Our target was a ricin B lectin domain-containing protein from Diabrotica, possibly just one domain of it. The site spanned strands and loops, with a phenylalanine beside a run of acidic residues and further nonpolar side chains near the end of the chain.

The target sequence was: MSRLPINVFILGLTITTFSRLVTCEAENGVAIKNKYTSLVLSSQNDEVTTTFFDDEDGTMVWNITPAKNDSDIYFIVNEGNGKVLEARTPTLPVMANKSNNDHQKWKLDNKGKITSVAYPDRFLTYDENLNAVLNNTLDTLEADQWLFQKPQEDPLGRHLW

The starting design, a 63-residue minibinder, was: PSNGSPADKREALRKYKGKFASIGTGTGVLIDRARNGKFVAPSHVRKMIKASRKANRYLEEVL

In silico complex, binder last:
């Protein structure tokens, strides 16, 4: 009987596509890109804005972590500063130290809509200055929808965002 | 760089096309704001230029 060890070539192809909305799993190291503008969510001190992606700016990279088991409720954590997205008011998202309250919890659906748990009729979008804002009405289709994108590695060994 | 098969280069260019399209969409937002007399922050313009330059350098390295 043969007893030879089997060397398995691991054919690892890292295929990074535009991530779909997370259902029950954490998404770490992602950009949060607006479907309409293609601008990404970024932290500017305690303020939240949208701008062009810059892979040298860690405030444009987020960790989406479950807030409770078997739910669509998450914390949205900035990797660059460790703060969480918080609905400070029904209109104003900010960065804050994590405190595990409903203002820091977000409902993510399968279309990429990000809705405040504390203000259930309020969803994340952008204002006329391209800063992040919470609204309850929408003038532009898909302006309230976001893509969660992991960095792509090309076959030549580079990361593409 | 000379590394990578023709198939690898084609796949890298396909991924680059997606990144360039995203930059173009964002640039269009800034242009439309400017055409409508709205303020366009200098920081957005600087980030737009940085993103565009980086994408073009990547293309030069792949071709």
């Amino acid at each position: 009987m043969s007893r030879l060890p089997i060397n398995v070539f691991i054919l690892g192809l890292t295929i990074t596509t535009f991530s779909r909305l997370v259902t029950c799993e954490a998404e770490n190291g992602v950009a949060i890109k607006n479907k309409y503008t293609s601008l990404v969510l970024s932290s500017q001190n305690d303020e939240v804005t949208t701008t062009f992606f810059d892979d040298e700016d860690g405030t444009m990279v987020w960790n989406i972590t479950p807030a409770k088991n078997d739910s669509d409720i998450y914390f949205i954590v900035n990797e660059g500063n460790g703060k969480v997205l918080e609905a400070r008011t029904p209109t104003l998202p900010v960065m804050a130290n994590k405190s595990n309250n409903d203002h820091q919890k977000w409902k993510l659906d399968n279309k990429g809509k990000i809705t405040s748990v504390a203000y259930p009729d309020r969803f994340l979008t952008y204002d006329e200055n391209l800063n992040a804002v919470l609204n309850n009405t929408l003038d532009t289709l898909e302006a309230d929808q976001w893509l969660f994108q992991k960095p792509q590695e090309d076959p030549l060994g580079r990361h593409l965002w | 760089p000379s590394n990578g098969s023709p198939a690898d280069k084609r796949e890298a260019l396909r991924k680059y096309k997606g990144k360039f399209a995203s930059i173009g969409t964002g640039t269009g937002v800034l242009i439309d704001r400017a055409r409508n007399g709205k303020f366009v922050a200098p920081s957005h313009v600087r980030k737009m230029i940085k993103a565009s330059r980086k994408a073009n350098r990547y293309l030069e390295e792949v071709l």

Every structure and outcome here was computed, and none was confirmed by experiment.

The binder's first helix reached from the target's Pro155 past Thr37 to Leu130. Its second helix passed the target's Phe52 and the acidic Asp54, Asp55 and Glu56 on the way to Arg158. Each step made one replacement in the binder and was compared with the baseline, meaning the best design up to that point.

The first step set proline 1 to alanine against the baseline, and predicted binding was a tie. The proline, in the binder's opening loop, had only grazed the target's Arg158, and alanine made no lasting contact. There was apparently little to lose, and proline stayed.

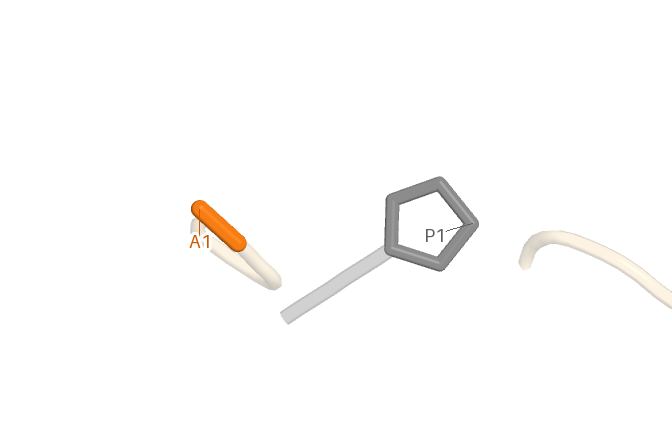
Proline 1 to alanine, with the old binder laid onto the new pose, the old side chain gray and the new one orange; target residues, blue in close-ups, are too distant to appear here. Here and below, any dashes link polar atoms that lie close in one sampled model; the description keeps to bonds found in a majority of the models.

Step two was lysine 47 to alanine, which, put simply, was predicted to make the binder stick more tightly. From the second helix, lysine had rested against the target's Phe52 and Met60 and formed salt bridges with Asp54 and Asp57. Alanine kept only the Phe52 contact, and the binder's Lys19 also lost its hydrogen bond to the backbone of the target's Trp161. These losses did not explain the gain, though a small nonpolar group may have suited the aromatic ring better than a long charged one. Ala47 was carried forward.

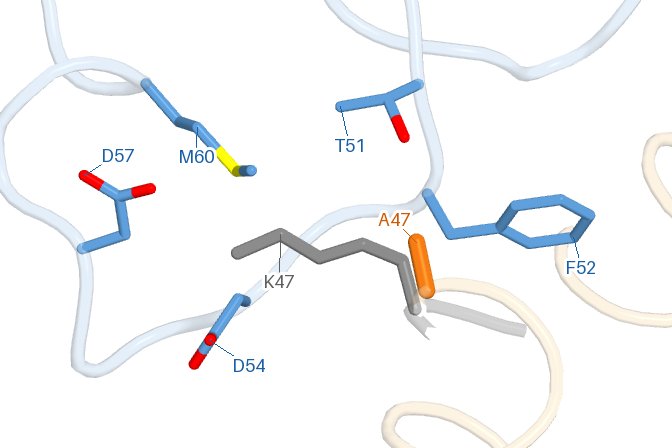
Lysine 47 to alanine, beside the target's Thr51, Phe52, Asp54, Asp57 and Met60.

For the lysine 19 to arginine variant, expected binding was on par with the baseline's. This first-helix lysine had scarcely reached the target's Phe53 and Trp161, whereas arginine lay against Leu160 and Trp161 and hydrogen-bonded to their backbone. The added contacts brought no evident benefit, so lysine remained.

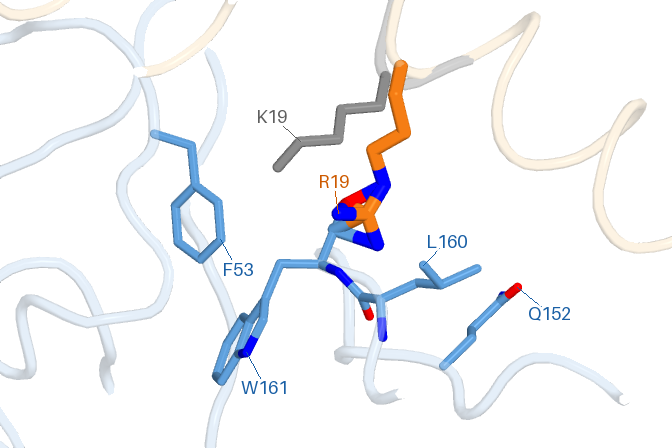
Lysine 19 to arginine, with the target's Phe53, Gln152, Leu160 and Trp161.

Leucine 30 to alanine was computed next, and the outcome was strongly negative for predicted binding. Leucine had pressed against the target's Phe52 from the first helix, and without it the binder could not be placed with confidence. A methyl group was probably too short to cover the ring from this position. Leucine was retained.

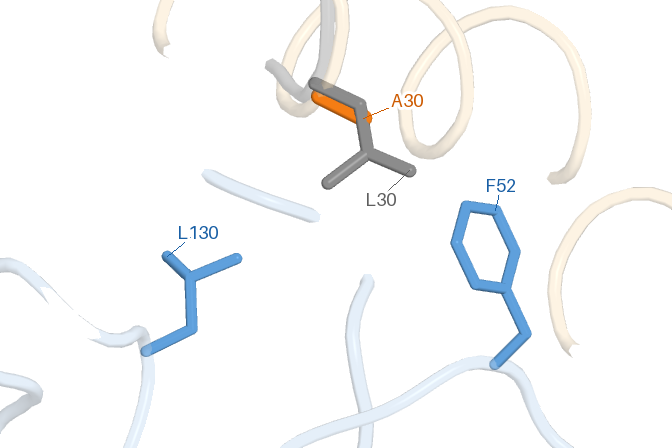
Leucine 30 to alanine, laid onto the earlier design's pose, with the target's Phe52 and Leu130.

Arginine 33 to histidine against the baseline gave a tie in predicted binding. Arginine, on the first helix, had hydrogen-bonded to the backbone of the target's Glu128 and leaned on Leu130. Histidine did both and also lay against Glu128, while the binder's Lys19 settled against the target's Trp161. Histidine seemed to do much the same job, and the baseline stood.

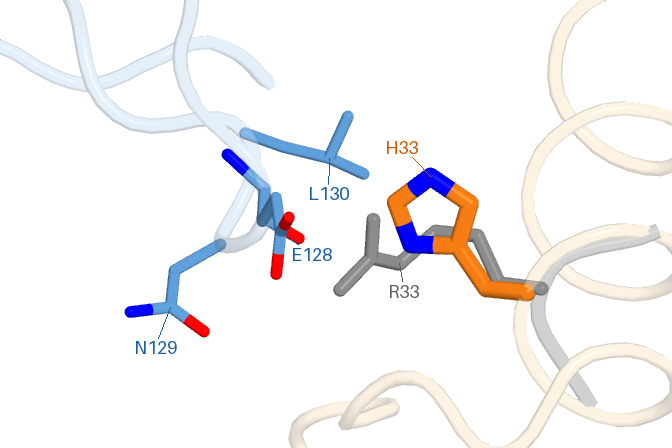
Arginine 33 to histidine, near the target's Glu128, Asn129 and Leu130.

Put simply, valine 62 to phenylalanine was predicted to leave the binder sticking just as before. Near the end of the second helix, valine had touched the target's Leu156, and the larger ring met Pro155 instead. Meanwhile the binder's Asp8 lost contact with the target's Pro155, and the binder's Ala12 and Lys15 with the target's Asp154. This looked like an exchange without net benefit, and valine stayed.

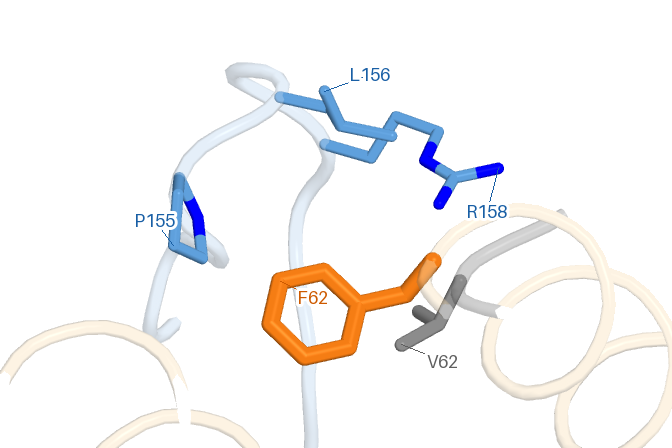
Valine 62 to phenylalanine, with the target's Pro155, Leu156 and Arg158.

For the lysine 19 to tyrosine variant, expected binding was weaker than the baseline's. Where lysine had only brushed the target's Phe53 and Trp161, tyrosine lay across Phe53, Asp54 and Asp55, hydrogen-bonding to the backbone and side chain of Asp55. But the binder shifted, and its Asp8, Glu11 and Ala12 lost their contacts around the target's Asp154 and Pro155. Accommodating the ring may have cost more along the helix than it gained locally, and it was not kept.

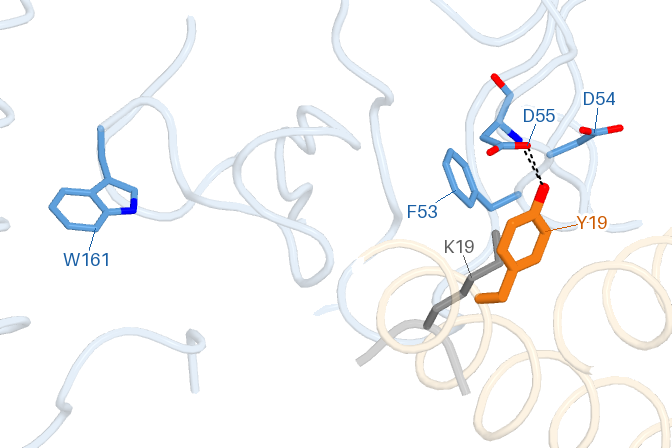
Lysine 19 to tyrosine, with the target's Phe53, Asp54, Asp55 and Trp161.

When methionine 48 to isoleucine was compared with the baseline, the computed outcome was strongly negative for binding. Methionine had met the target's Phe52 from the second helix, and the variant had no reliable bound arrangement. Isoleucine is also nonpolar, but it is shorter and branches close to the backbone, so shape was the likely problem. Methionine stayed.

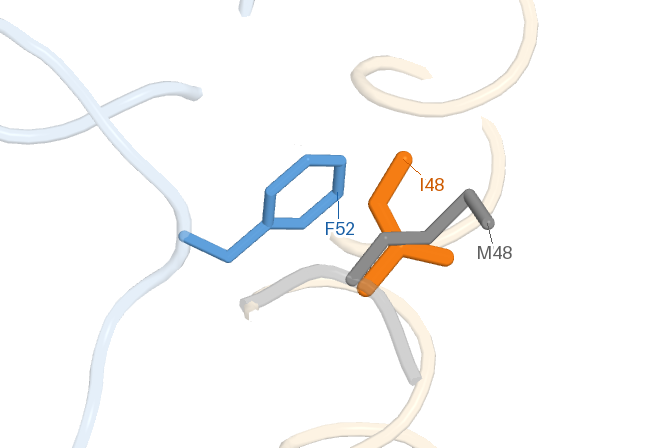
Methionine 48 to isoleucine, laid onto the earlier design's pose, beside the target's Phe52.

With arginine 33 to methionine against the baseline, the advantage in predicted binding went to the variant. Methionine gave up the hydrogen bond to the backbone of the target's Glu128 but still rested on Leu130. The binder's Lys15 also traded contact with the target's Asp154 for Gln152. Since histidine had preserved the hydrogen bond and merely tied, a flexible nonpolar partner for Leu130 seemed worth more than that bond. Met33 joined Ala47 in the baseline.

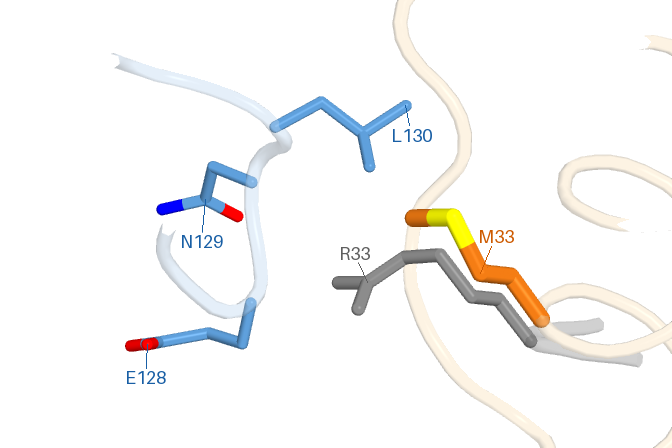
Arginine 33 to methionine, near the target's Glu128, Asn129 and Leu130.

Alanine 51 to isoleucine, in plain terms, was predicted to make the binder stick far less tightly. The second-helix alanine had sat against the target's Phe52. Isoleucine met Asp54 and Trp161 instead, the binder moved, and its Lys50 lost both its packing against the target's Asp54 and its salt bridge to Glu56. There was probably too little room beside the ring for a bulky, branched side chain, and alanine remained.

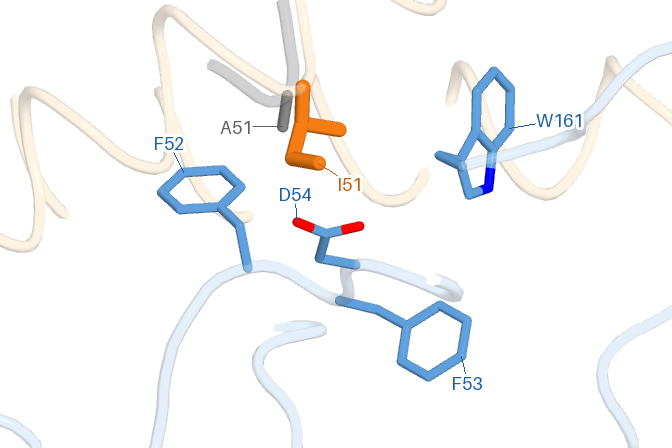
Alanine 51 to isoleucine, with the target's Phe52, Phe53, Asp54 and Trp161.

For the tyrosine 58 to isoleucine variant, expected binding was level with the baseline's. Tyrosine, on the second helix, had hydrogen-bonded to the target's Asp154 and lain against Asp154, Arg158 and Leu160. Isoleucine reached only Arg158, but the binder's Tyr16 picked up the target's Leu160, which may have compensated. Tyr58 stayed, though it appeared less essential than its contacts suggested.

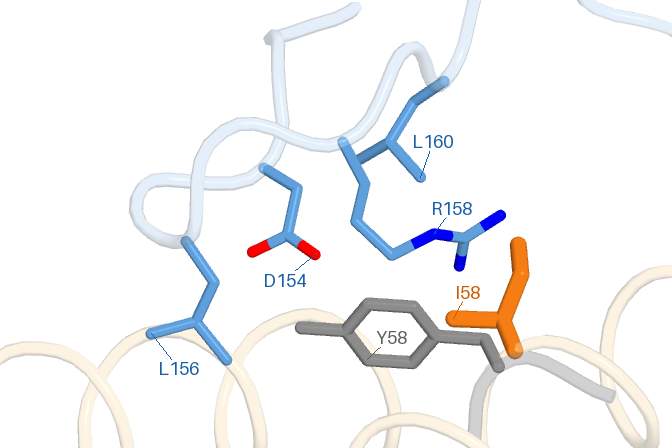
Tyrosine 58 to isoleucine, with the target's Asp154, Leu156, Arg158 and Leu160.

Lysine 54 to glycine was computed against the baseline and came out strongly negative for predicted binding. From the second helix, lysine had formed salt bridges with the target's Asp54, Asp55 and Glu56, and with glycine there was no dependable placement of the binder. Glycine removed a positive charge facing an acidic loop, and it also tends to loosen helices, so either effect could have contributed. Lysine was retained.

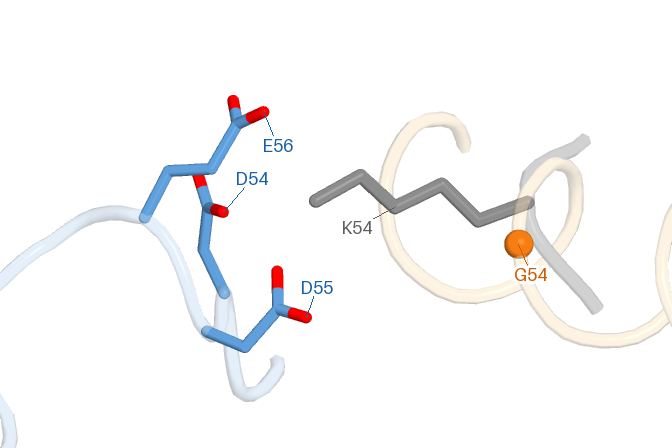
Lysine 54 to glycine, laid onto the earlier design's pose, with the target's Asp54, Asp55 and Glu56.

Alanine 12 to isoleucine against the baseline was a tie in modelled binding. The first-helix alanine had just skimmed the target's Asp154, Pro155 and Leu160. Isoleucine made firmer contact with Pro155, while the binder's Lys50 lost its salt bridge to the target's Glu56. Extra bulk seemed tolerated here without being useful, and alanine stayed.

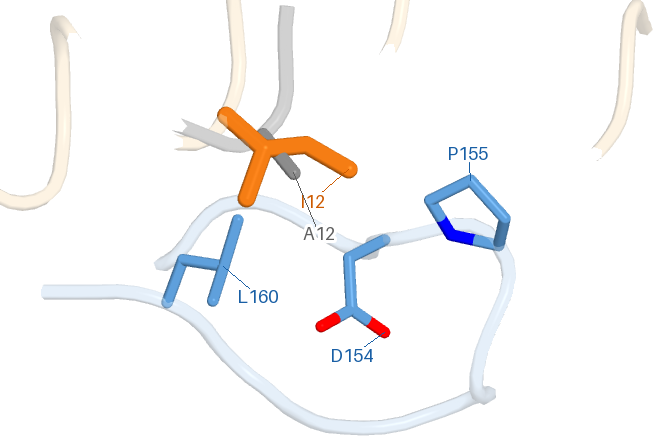
Alanine 12 to isoleucine, near the target's Asp154, Pro155 and Leu160.

Put simply, glycine 4 to leucine was predicted to make the binder stick more tightly. In the opening loop, glycine had hardly reached the target's Leu156, whereas leucine nestled against both Pro155 and Leu156. Nearby, the binder's Ala12 and Tyr16 gained contact with the target's Pro155 and Leu160, respectively, and the binder's Lys15 returned from the target's Gln152 to Asp154. Covering this nonpolar patch plausibly helped seat that end of the binder. Leu4 was carried forward.

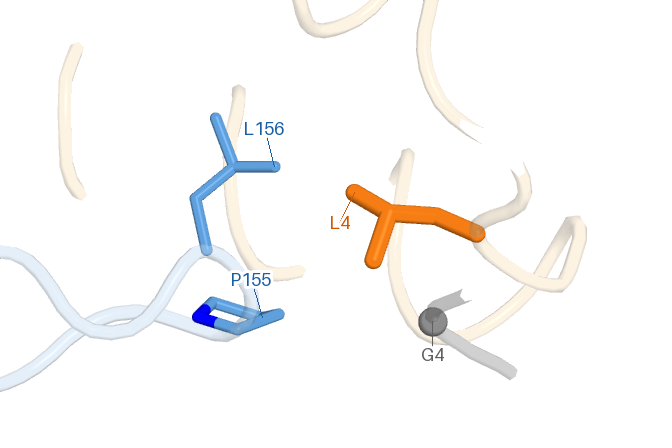
Glycine 4 to leucine, beside the target's Pro155 and Leu156.

For methionine 48 to isoleucine, tried again on a baseline that now included Met33 and Leu4, expected binding was weaker. This time isoleucine touched the target's Phe52, as methionine had, but the binder's Ala51 lost contact with that ring. This again suggested that the branched side chain fitted poorly, and methionine stayed.

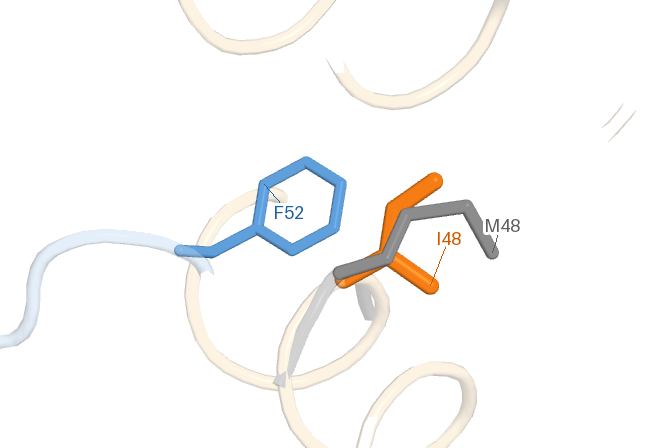
Methionine 48 to isoleucine, with the target's Phe52.

Valine 62 to alanine was compared with the baseline, and the computed outcome was flat for binding. Valine had rested on the target's Leu156, while alanine only grazed Leu156 and Arg158. The binder's Lys15 moved from the target's Asp154 to Leu160, and the binder's Tyr16 came against Asp154, gaining a hydrogen bond to it as the binder's Tyr58 lost its own. The binder's Ala51 also parted from the target's Phe52. These changes apparently balanced, and valine remained.

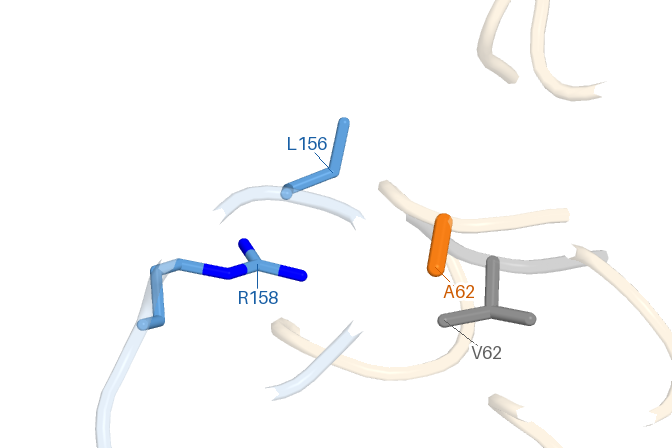
Valine 62 to alanine, near the target's Leu156 and Arg158.

The best design of the series therefore carried lysine 47 to alanine, arginine 33 to methionine and glycine 4 to leucine. It ranked far above the start in predicted binding, and its interface was modelled with confidence.

Its sequence was: PSNLSPADKREALRKYKGKFASIGTGTGVLIDMARNGKFVAPSHVRAMIKASRKANRYLEEVL

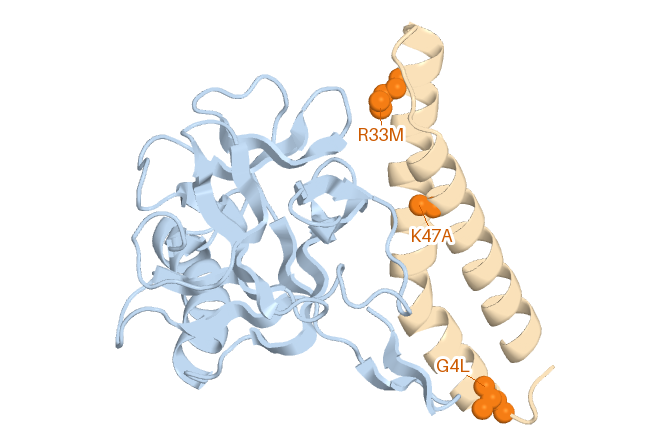
The whole final complex, with the target pale blue, the binder pale orange and the side chains that differ from the start as orange spheres.

So what did this target want from a binder? The predictions favored a closely fitted nonpolar surface around the target's Phe52, built from the binder's Leu30, a flexible Met48, and the small Ala47 and Ala51. They also favored methionine at binder position 33 against the target's Leu130, and leucine at position 4 against the target's Pro155 and Leu156. Opposite the acidic loop they favored keeping the binder's Lys54, which shared that loop with Lys50. The binder's Ser22, Gly26 and His44 supplied hydrogen bonds at the start and at the finish but, like Lys50, were never varied, so their importance went untested.

Binder positions 1, 12, 58 and 62 tolerated the replacements tried, and position 19 accepted arginine. The predictions argued against tyrosine at 19 and glycine at 54, and against disturbing the fit around the target's Phe52 by shortening the binder's side chain at 30, branching it at 48 or enlarging it at 51.